The starting design is a nanobody set against the strands of a sensor histidine kinase from a Bacillota bacterium.

Target: MLQERLKIQDILFELIHNSMRAKATRINIEIADLGDTVRLTVEDNGEGIEPQKAARLEAALNSGRRDELEILAGADHTRTGLRMVGFMTDKAQLESTPGVGTKIVIYRNKTTDH

Starting nanobody: QVQLQESGGGLVQAGGSLRLSCAVSGSTSGIIETGWYRQAPGKQREFVASILNDGDTLYRDSVKGRFTISRDNAKNTVYLQMNSLKPEDTAVYYCNANSLKITPGGGSSNYWGQGTQVTVSS

Structure prediction before any mutation:
């Protein structure tokens, strides 16, 4: 529970930062506890992302959860924030339209503490 | 716009079974998750089960092994098979669809049905 809270904070930090760099003036956030899985949704009204770049970012978000890299990612936020989110995420979906905004939905399975 | 219509609720004895249906229509291409929530009198609405657009399923712990969610893509219908029902499963069951579509005005992308009553007698 506490370790999952810290990971959720790390993921949200990167997603919010991404929306702010896109010059969003509105960011909507939903955190849904679905039992063994948490769903995080971040939607913004920022600049949006071109289709080819959006597809590459969605692929990076789905590149595979890496628990060993999660520990390092939490300590080092220096580069490629969305790639780090991918290492902490079991599934992600991204919708983005230039001039409209971006929506990212991620699913993270909770790690068993006991 | 997405429309959800539930059916299949009713009165059943403990240990019995029901199958709920949710017919999904309208602008469905952006839906990434369809599922069920329930609300008993005086309680908050709670997650029950959902199925993602890739076919993966999620369940509340208390219903795992008893409830099964499934989807018929040809009919755009999501089913909740509820077995081994208990009195504590008594609630209004709501179908819910979560959309990836961006809401320019900042509104919700969750769509809700009207609900169907499930009553489990002891």
């Amino acid at each position: 529970m506490l370790q999952e809270r810290l990971k959720i904070q790390d993921i949200l930090f990167e997603l919010i930062h991404n929306s702010m760099r896109a010059k969003a003036t509105r960011i909507n956030i939903e955190i849904a506890d679905l039992g063994d899985t948490v769903r995080l949704t971040v939607e913004d009204n920022g600049e949006g992302i071109e289709p080819q770049k959006a597809a590459r970012l969605e692929a990076a978000l789905n590149s595979g959860r890496r628990d060993e890299l999660e520990i390092l990612a939490g300590a080092d936020h220096t580069r490629t924030g969305l790639r780090m989110v991918g290492f902490m995420t079991d599934k992600a979906q991204l919708e983005s339209t230039p001039g409209v905004g971006t929506k990212i939905v991620i699913y993270r399975n909770k790690t068993t503490d006991h | 716009q997405v429309q959800l219509q539930e059916s299949g609720g009713g009165l059943v004895q403990a240990g019995g079974s029901l199958r709920l249906s949710c017919a999904v229509s309208g602008s469905t291409s952006g839906i990434i998750e369809t599922g069920w929530y329930r609300q008993a009198p005086g309680k908050q609405r709670e997650f029950v089960a959902s199925i993602l657009n890739d076919g993966d399923t999620l369940y509340r712990d208390s219903v795992k092994g008893r409830f099964t969610i499934s989807r018929d893509n040809a009919k755009n219908t999501v089913y909740l098979q509820m077995n081994s029902l208990k009195p504590e499963d008594t609630a209004v069951y709501y179908c819910n669809a979560n959309s990836l579509k961006i809401t320019p005005g900042g509104g919700s992308s969750n769509y809700w049905g009207q609900g169907t009553q499930v009553t489990v007698s002891s």

Numbering runs sequentially along each chain, with no antibody scheme. Structures and binding changes alike are predicted and scored by computer, not measured in the lab.

In CDR1, I32 rests on target Q93 and V105, while E33 forms a salt bridge with target R39 and a hydrogen bond to target Y107. CDR2 surrounds target K91 with L52, D54 and D56. CDR3 lays L100 and I102 against the target's surface and makes backbone hydrogen bonds to its K103 and E43. The framework reaches target L34 and D36.

Round 1 combines N53A, S99R and G105I, and computed binding goes down. Alanine at CDR2 position 53 cannot keep the hydrogen bond to target Q93. In CDR3, R99 loses the backbone bond that serine made to target K103, perhaps because the two positive side chains repel. Position 105 only grazes the target either way.

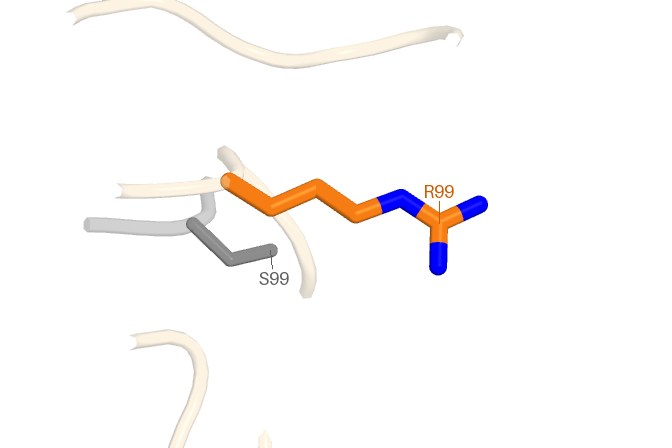
S99R, with no target residue near enough to draw; close-ups show old side chains in gray, new ones in orange and target residues in blue. The close-ups each come from a single predicted structure, whose polar contacts are dashed; the text counts only contacts that most of the models share.

Round 2 tries L100W and I102L in CDR3. The pair is far inferior by the score, and the model cannot place the nanobody with confidence. L100 had fitted against target Q93, L94, E95 and V105, and I102 against a neighboring patch. Tryptophan may be too bulky, but this round cannot separate the two mutations.

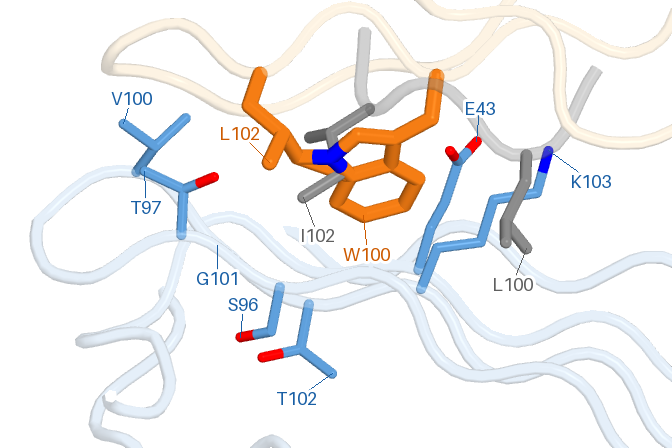
I102L and L100W, with target E43, S96, T97 and V100 through K103.

Round 3 brings Y59H, N98I and G106D, which together are predicted to be beneficial and become the working design. In CDR3, N98 hardly reached the target, whereas isoleucine packs on target R39, whose long side chain offers nonpolar surface. Binder N110 also gains a hydrogen bond to target E30. Positions 59 and 106 remain peripheral, so I98 is a plausible but unproven cause.

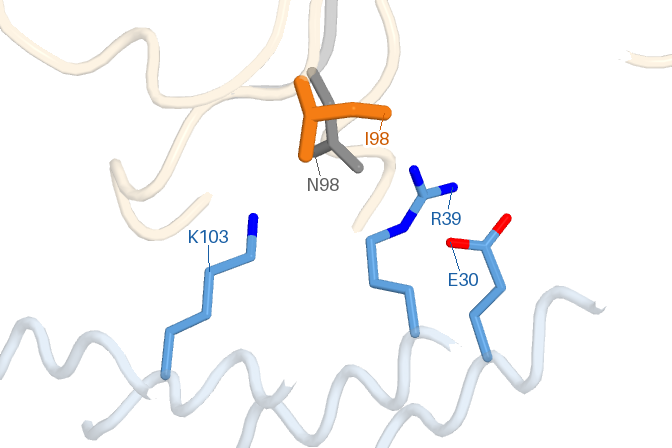
N98I, with target E30, R39 and K103.

Round 4 tests L52R alone. Computed binding goes down sharply, and no reliable pose emerges. This CDR2 leucine lay against target K91 and Y107, so arginine probably disrupts nonpolar packing while bringing a positive charge next to a lysine.

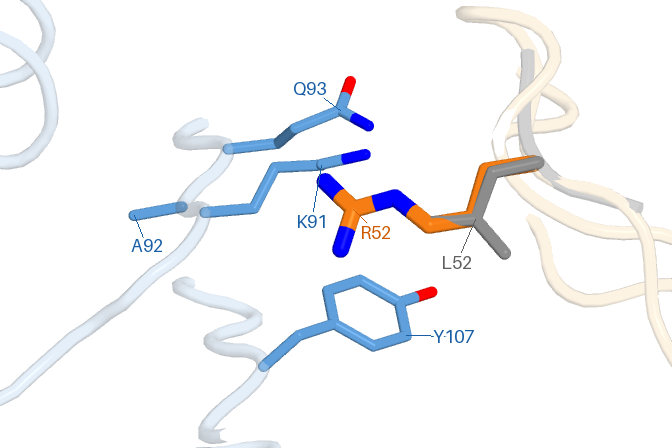
L52R laid onto the earlier design's pose, with target K91, A92, Q93 and Y107.

Round 5 makes the mutation I98F, which is superior by the score and is carried forward. Phenylalanine keeps the contact with target R39 and extends to target T41 and V105, suggesting that a flat ring covers this part of the sheet more fully. Binder L58 also picks up target L34, and binder I102 packs on target S96.

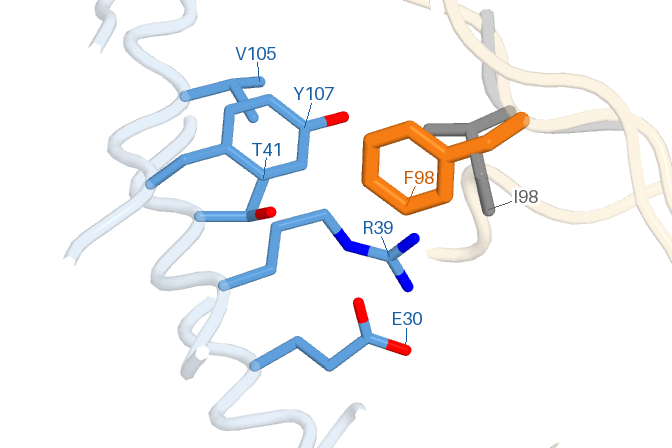
I98F, with target E30, R39, T41, V105 and Y107.

In round 6, L58W is predicted to be neutral, so leucine stays. Tryptophan keeps this CDR2 position's contacts with target L34, T37 and Y107 and adds target D36, to which binder H59 now makes a backbone hydrogen bond. There is apparently room here, but more contacts need not mean a better score.

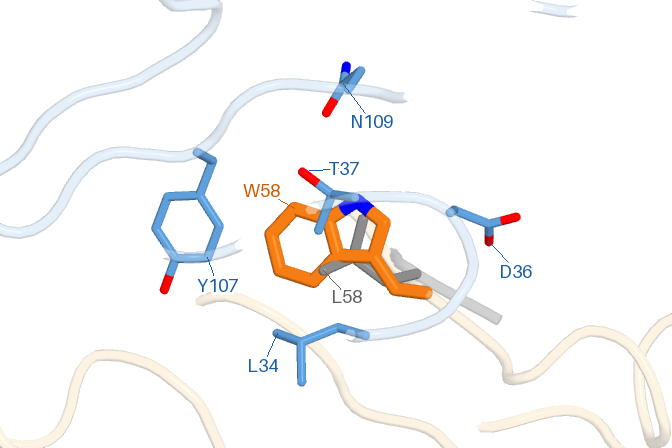
L58W, with target L34, D36, T37, Y107 and N109.

Round 7 pairs I32F with S109K. The result is predicted to be strongly deleterious, and the pose becomes uncertain. A ring may crowd the spot where I32 met target Q93 and V105. In CDR3, S109 had hydrogen-bonded to target K103, which a lysine could repel. Either might be responsible.

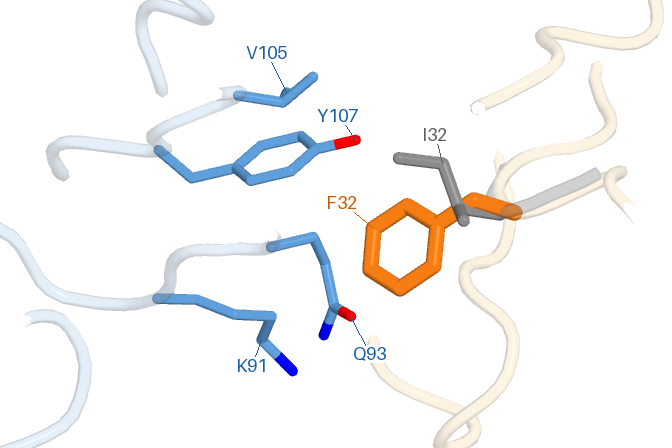
I32F, with target K91, Q93, V105 and Y107.

With F98Q and I102F in round 8, computed binding goes down. Glutamine still meets target R39 but gives up target T41 and V105. F102 trades target S96 for K103, while binder L100 loses some packing and binder K101 loses its backbone bond to target K103. Both the lost ring at 98 and a displaced CDR3 may contribute.

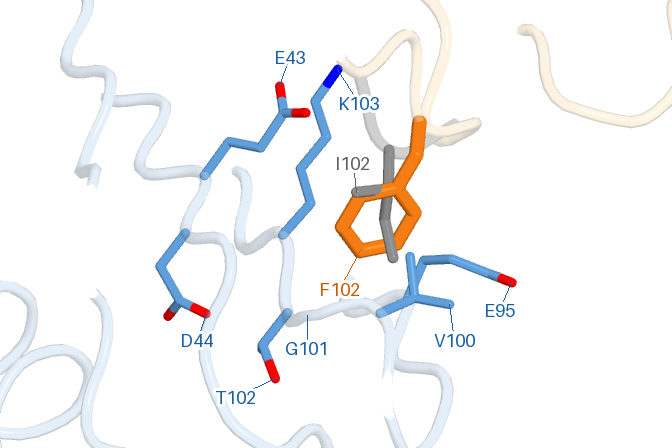
I102F, with target E43, D44, E95 and V100 through K103.

Round 9 introduces E33D, L52M and L100E, a set far inferior by the score. D33 preserves the bonds to target R39 and Y107, and M52 packs on target K91 and Y107. E100, however, replaces leucine's broad packing with a negative charge near target E95, making it the likeliest cause. Binder I32 also slips off target Q93.

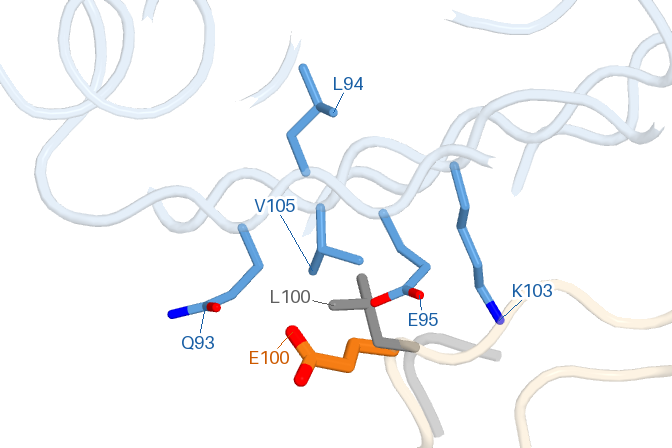
L100E, with target Q93, L94, E95, K103 and V105.

Round 10 applies L52F, N53D and G107A, and the combination is predicted to be deleterious. F52 packs on target K91 as well as Y107, and position 107 barely brushes the target before or after. The visible loss is the hydrogen bond from position 53 to target Q93, as in round 1, though again other mutations accompany it.

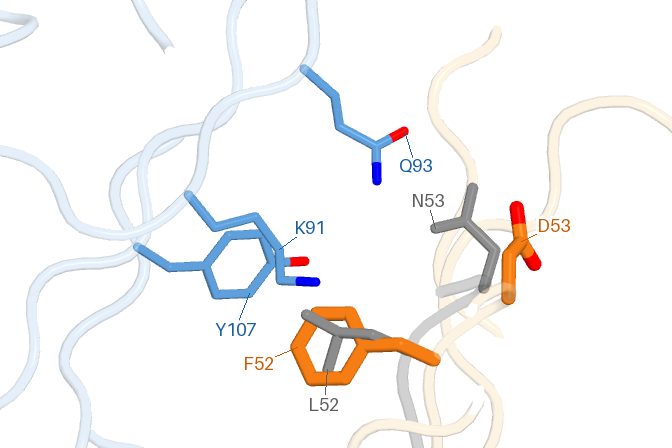
L52F and N53D, with target K91, Q93 and Y107.

For E33Y, F98W and S109E in round 11, computed binding goes down steeply, leaving no trustworthy pose. Tyrosine cannot reproduce E33's salt bridge to target R39, and tryptophan may overfill F98's site beside that arginine. Glutamate replaces the serine that bonded to target K103. The individual effects are unknown.

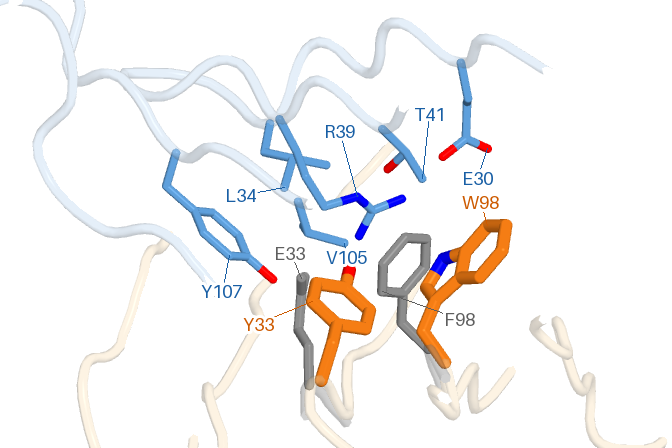
F98W and E33Y laid onto the earlier design's pose, with target E30, L34, R39, T41, V105 and Y107.

Round 12 changes one CDR3 residue, N110F, and is inferior by the score. A hydrogen bond to target E30 gives way to a ring pressed against it, and binder L100 loses contact with target K103. A carboxylate probably prefers a polar neighbor to a nonpolar cover.

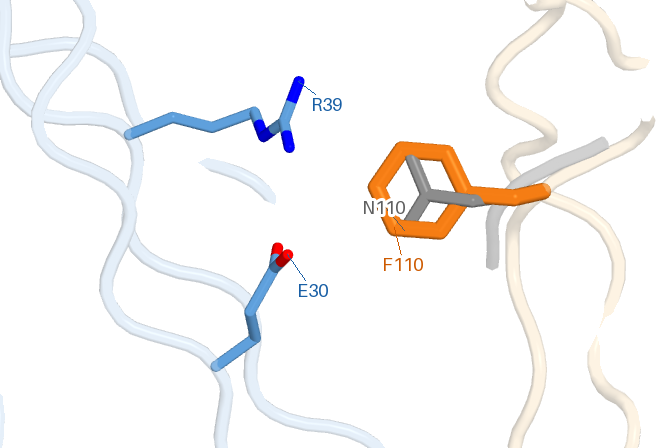
N110F, with target E30 and R39.

Round 13 tests N53Q, which is predicted to be neutral and is not kept. The longer amide still hydrogen-bonds to target Q93. Binder N110's bond to target E30 and binder L100's contact with target K103 both vanish at no evident cost, so their loss alone is unlikely to explain round 12.

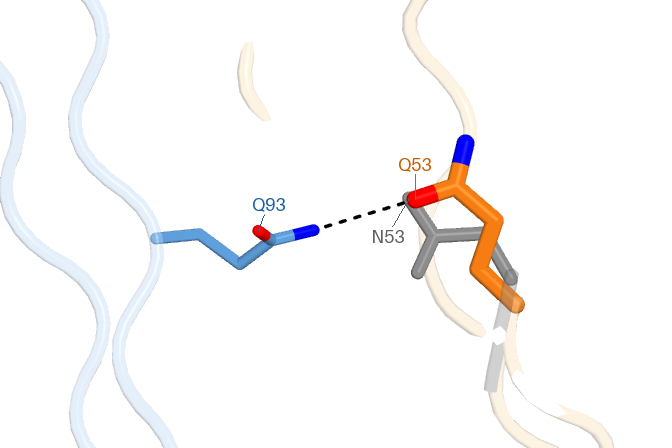
N53Q, with target Q93.

In round 14, P104L leaves computed binding about level, and proline remains. Proline sat at the fringe of the CDR3 contact, while leucine packs on target D44 and N45 and makes a backbone hydrogen bond to target E43. Binder L100, I102 and N110 each lose a contact, which may offset these gains.

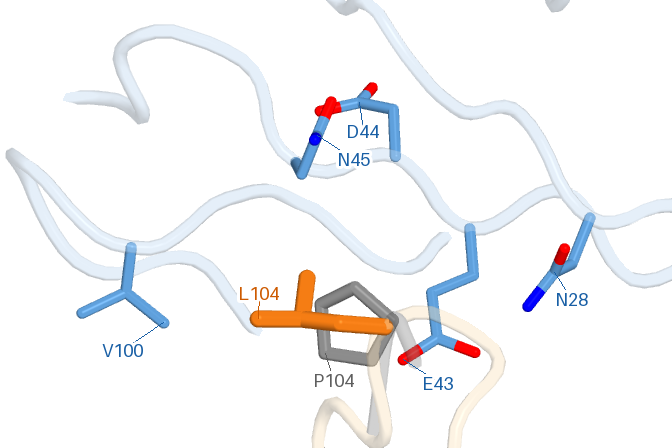
P104L, with target N28, E43, D44, N45 and V100.

Round 15 combines I102L with D106G. Computed binding goes up, and both enter the working design. L102 keeps isoleucine's contacts and adds target T97 and K103, so moving the branch point outward may improve the fit. D106 had no stable contact, and the restored glycine only skims target R26 and N28, though it could help the loop bend. The credit cannot be divided, but leucine's acceptance here points toward L100W as the trouble in round 2.

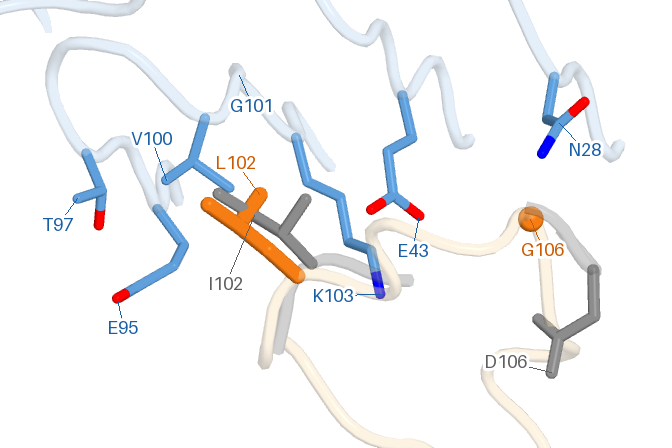
I102L and D106G, with target N28, E43, E95, T97, V100, G101 and K103.

Round 16 tries D56K, T103P and N110Q, which are predicted to be deleterious and are dropped. K56 gives up the salt bridge to target K91 for a hydrogen bond to target N109. Proline, with no backbone NH or hydroxyl, loses threonine's bonds to target E43. Binder L100 and K101 also lose contacts. Q110 still bonds to target E30, so the other two mutations look more costly.

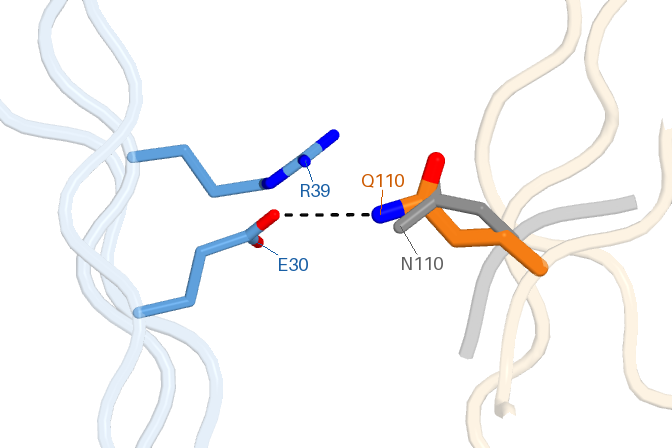
N110Q, with target E30 and R39.

The best design overall comes from round 15 and differs from the start by Y59H, N98F and I102L. It is far superior to the start by the score, and its interface is predicted with confidence.

Final nanobody: QVQLQESGGGLVQAGGSLRLSCAVSGSTSGIIETGWYRQAPGKQREFVASILNDGDTLHRDSVKGRFTISRDNAKNTVYLQMNSLKPEDTAVYYCNAFSLKLTPGGGSSNYWGQGTQVTVSS

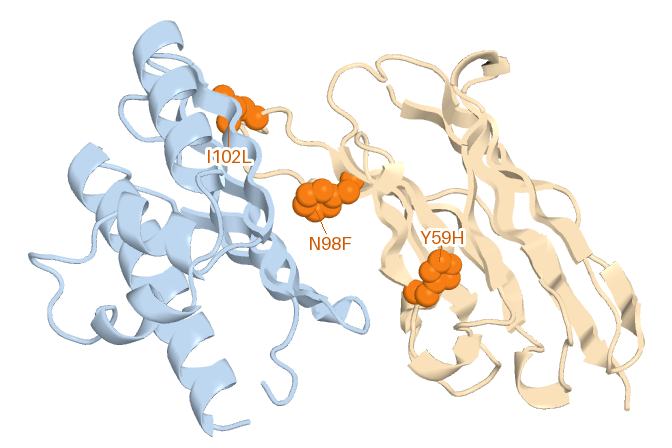
The final complex, with the target in pale blue, the binder in pale orange and side chains that differ from the start as orange spheres.

For this target, the predictions favor well-fitted nonpolar side chains in CDR3. Phenylalanine at 98, covering target R39, T41 and V105, is the one gain shown by a lone mutation. Leucine at 100 suits the patch around target Q93 to E95, and leucine at 102 suits the neighboring one around target V100 to K103. Binder I32 and L52 extend this packing toward target V105 and Y107.

Around these, the favored designs keep matched polar partners: E33 for target R39, D54 and D56 for target K91, an amide at 53 for target Q93, S109 for target K103, T103 for target E43, and a polar residue at 110 beside target E30. Binder positions 58 and 104 accept larger residues without predicted gain.

The clearest things to avoid are arginine at 52 and phenylalanine at 110. Mutations tested only in combination also argue, less firmly, against an acid near target E95, positive charges near target K91 or K103, proline at binder position 103, and extra bulk at binder positions 32, 33, 100 and 102 or beyond phenylalanine at 98.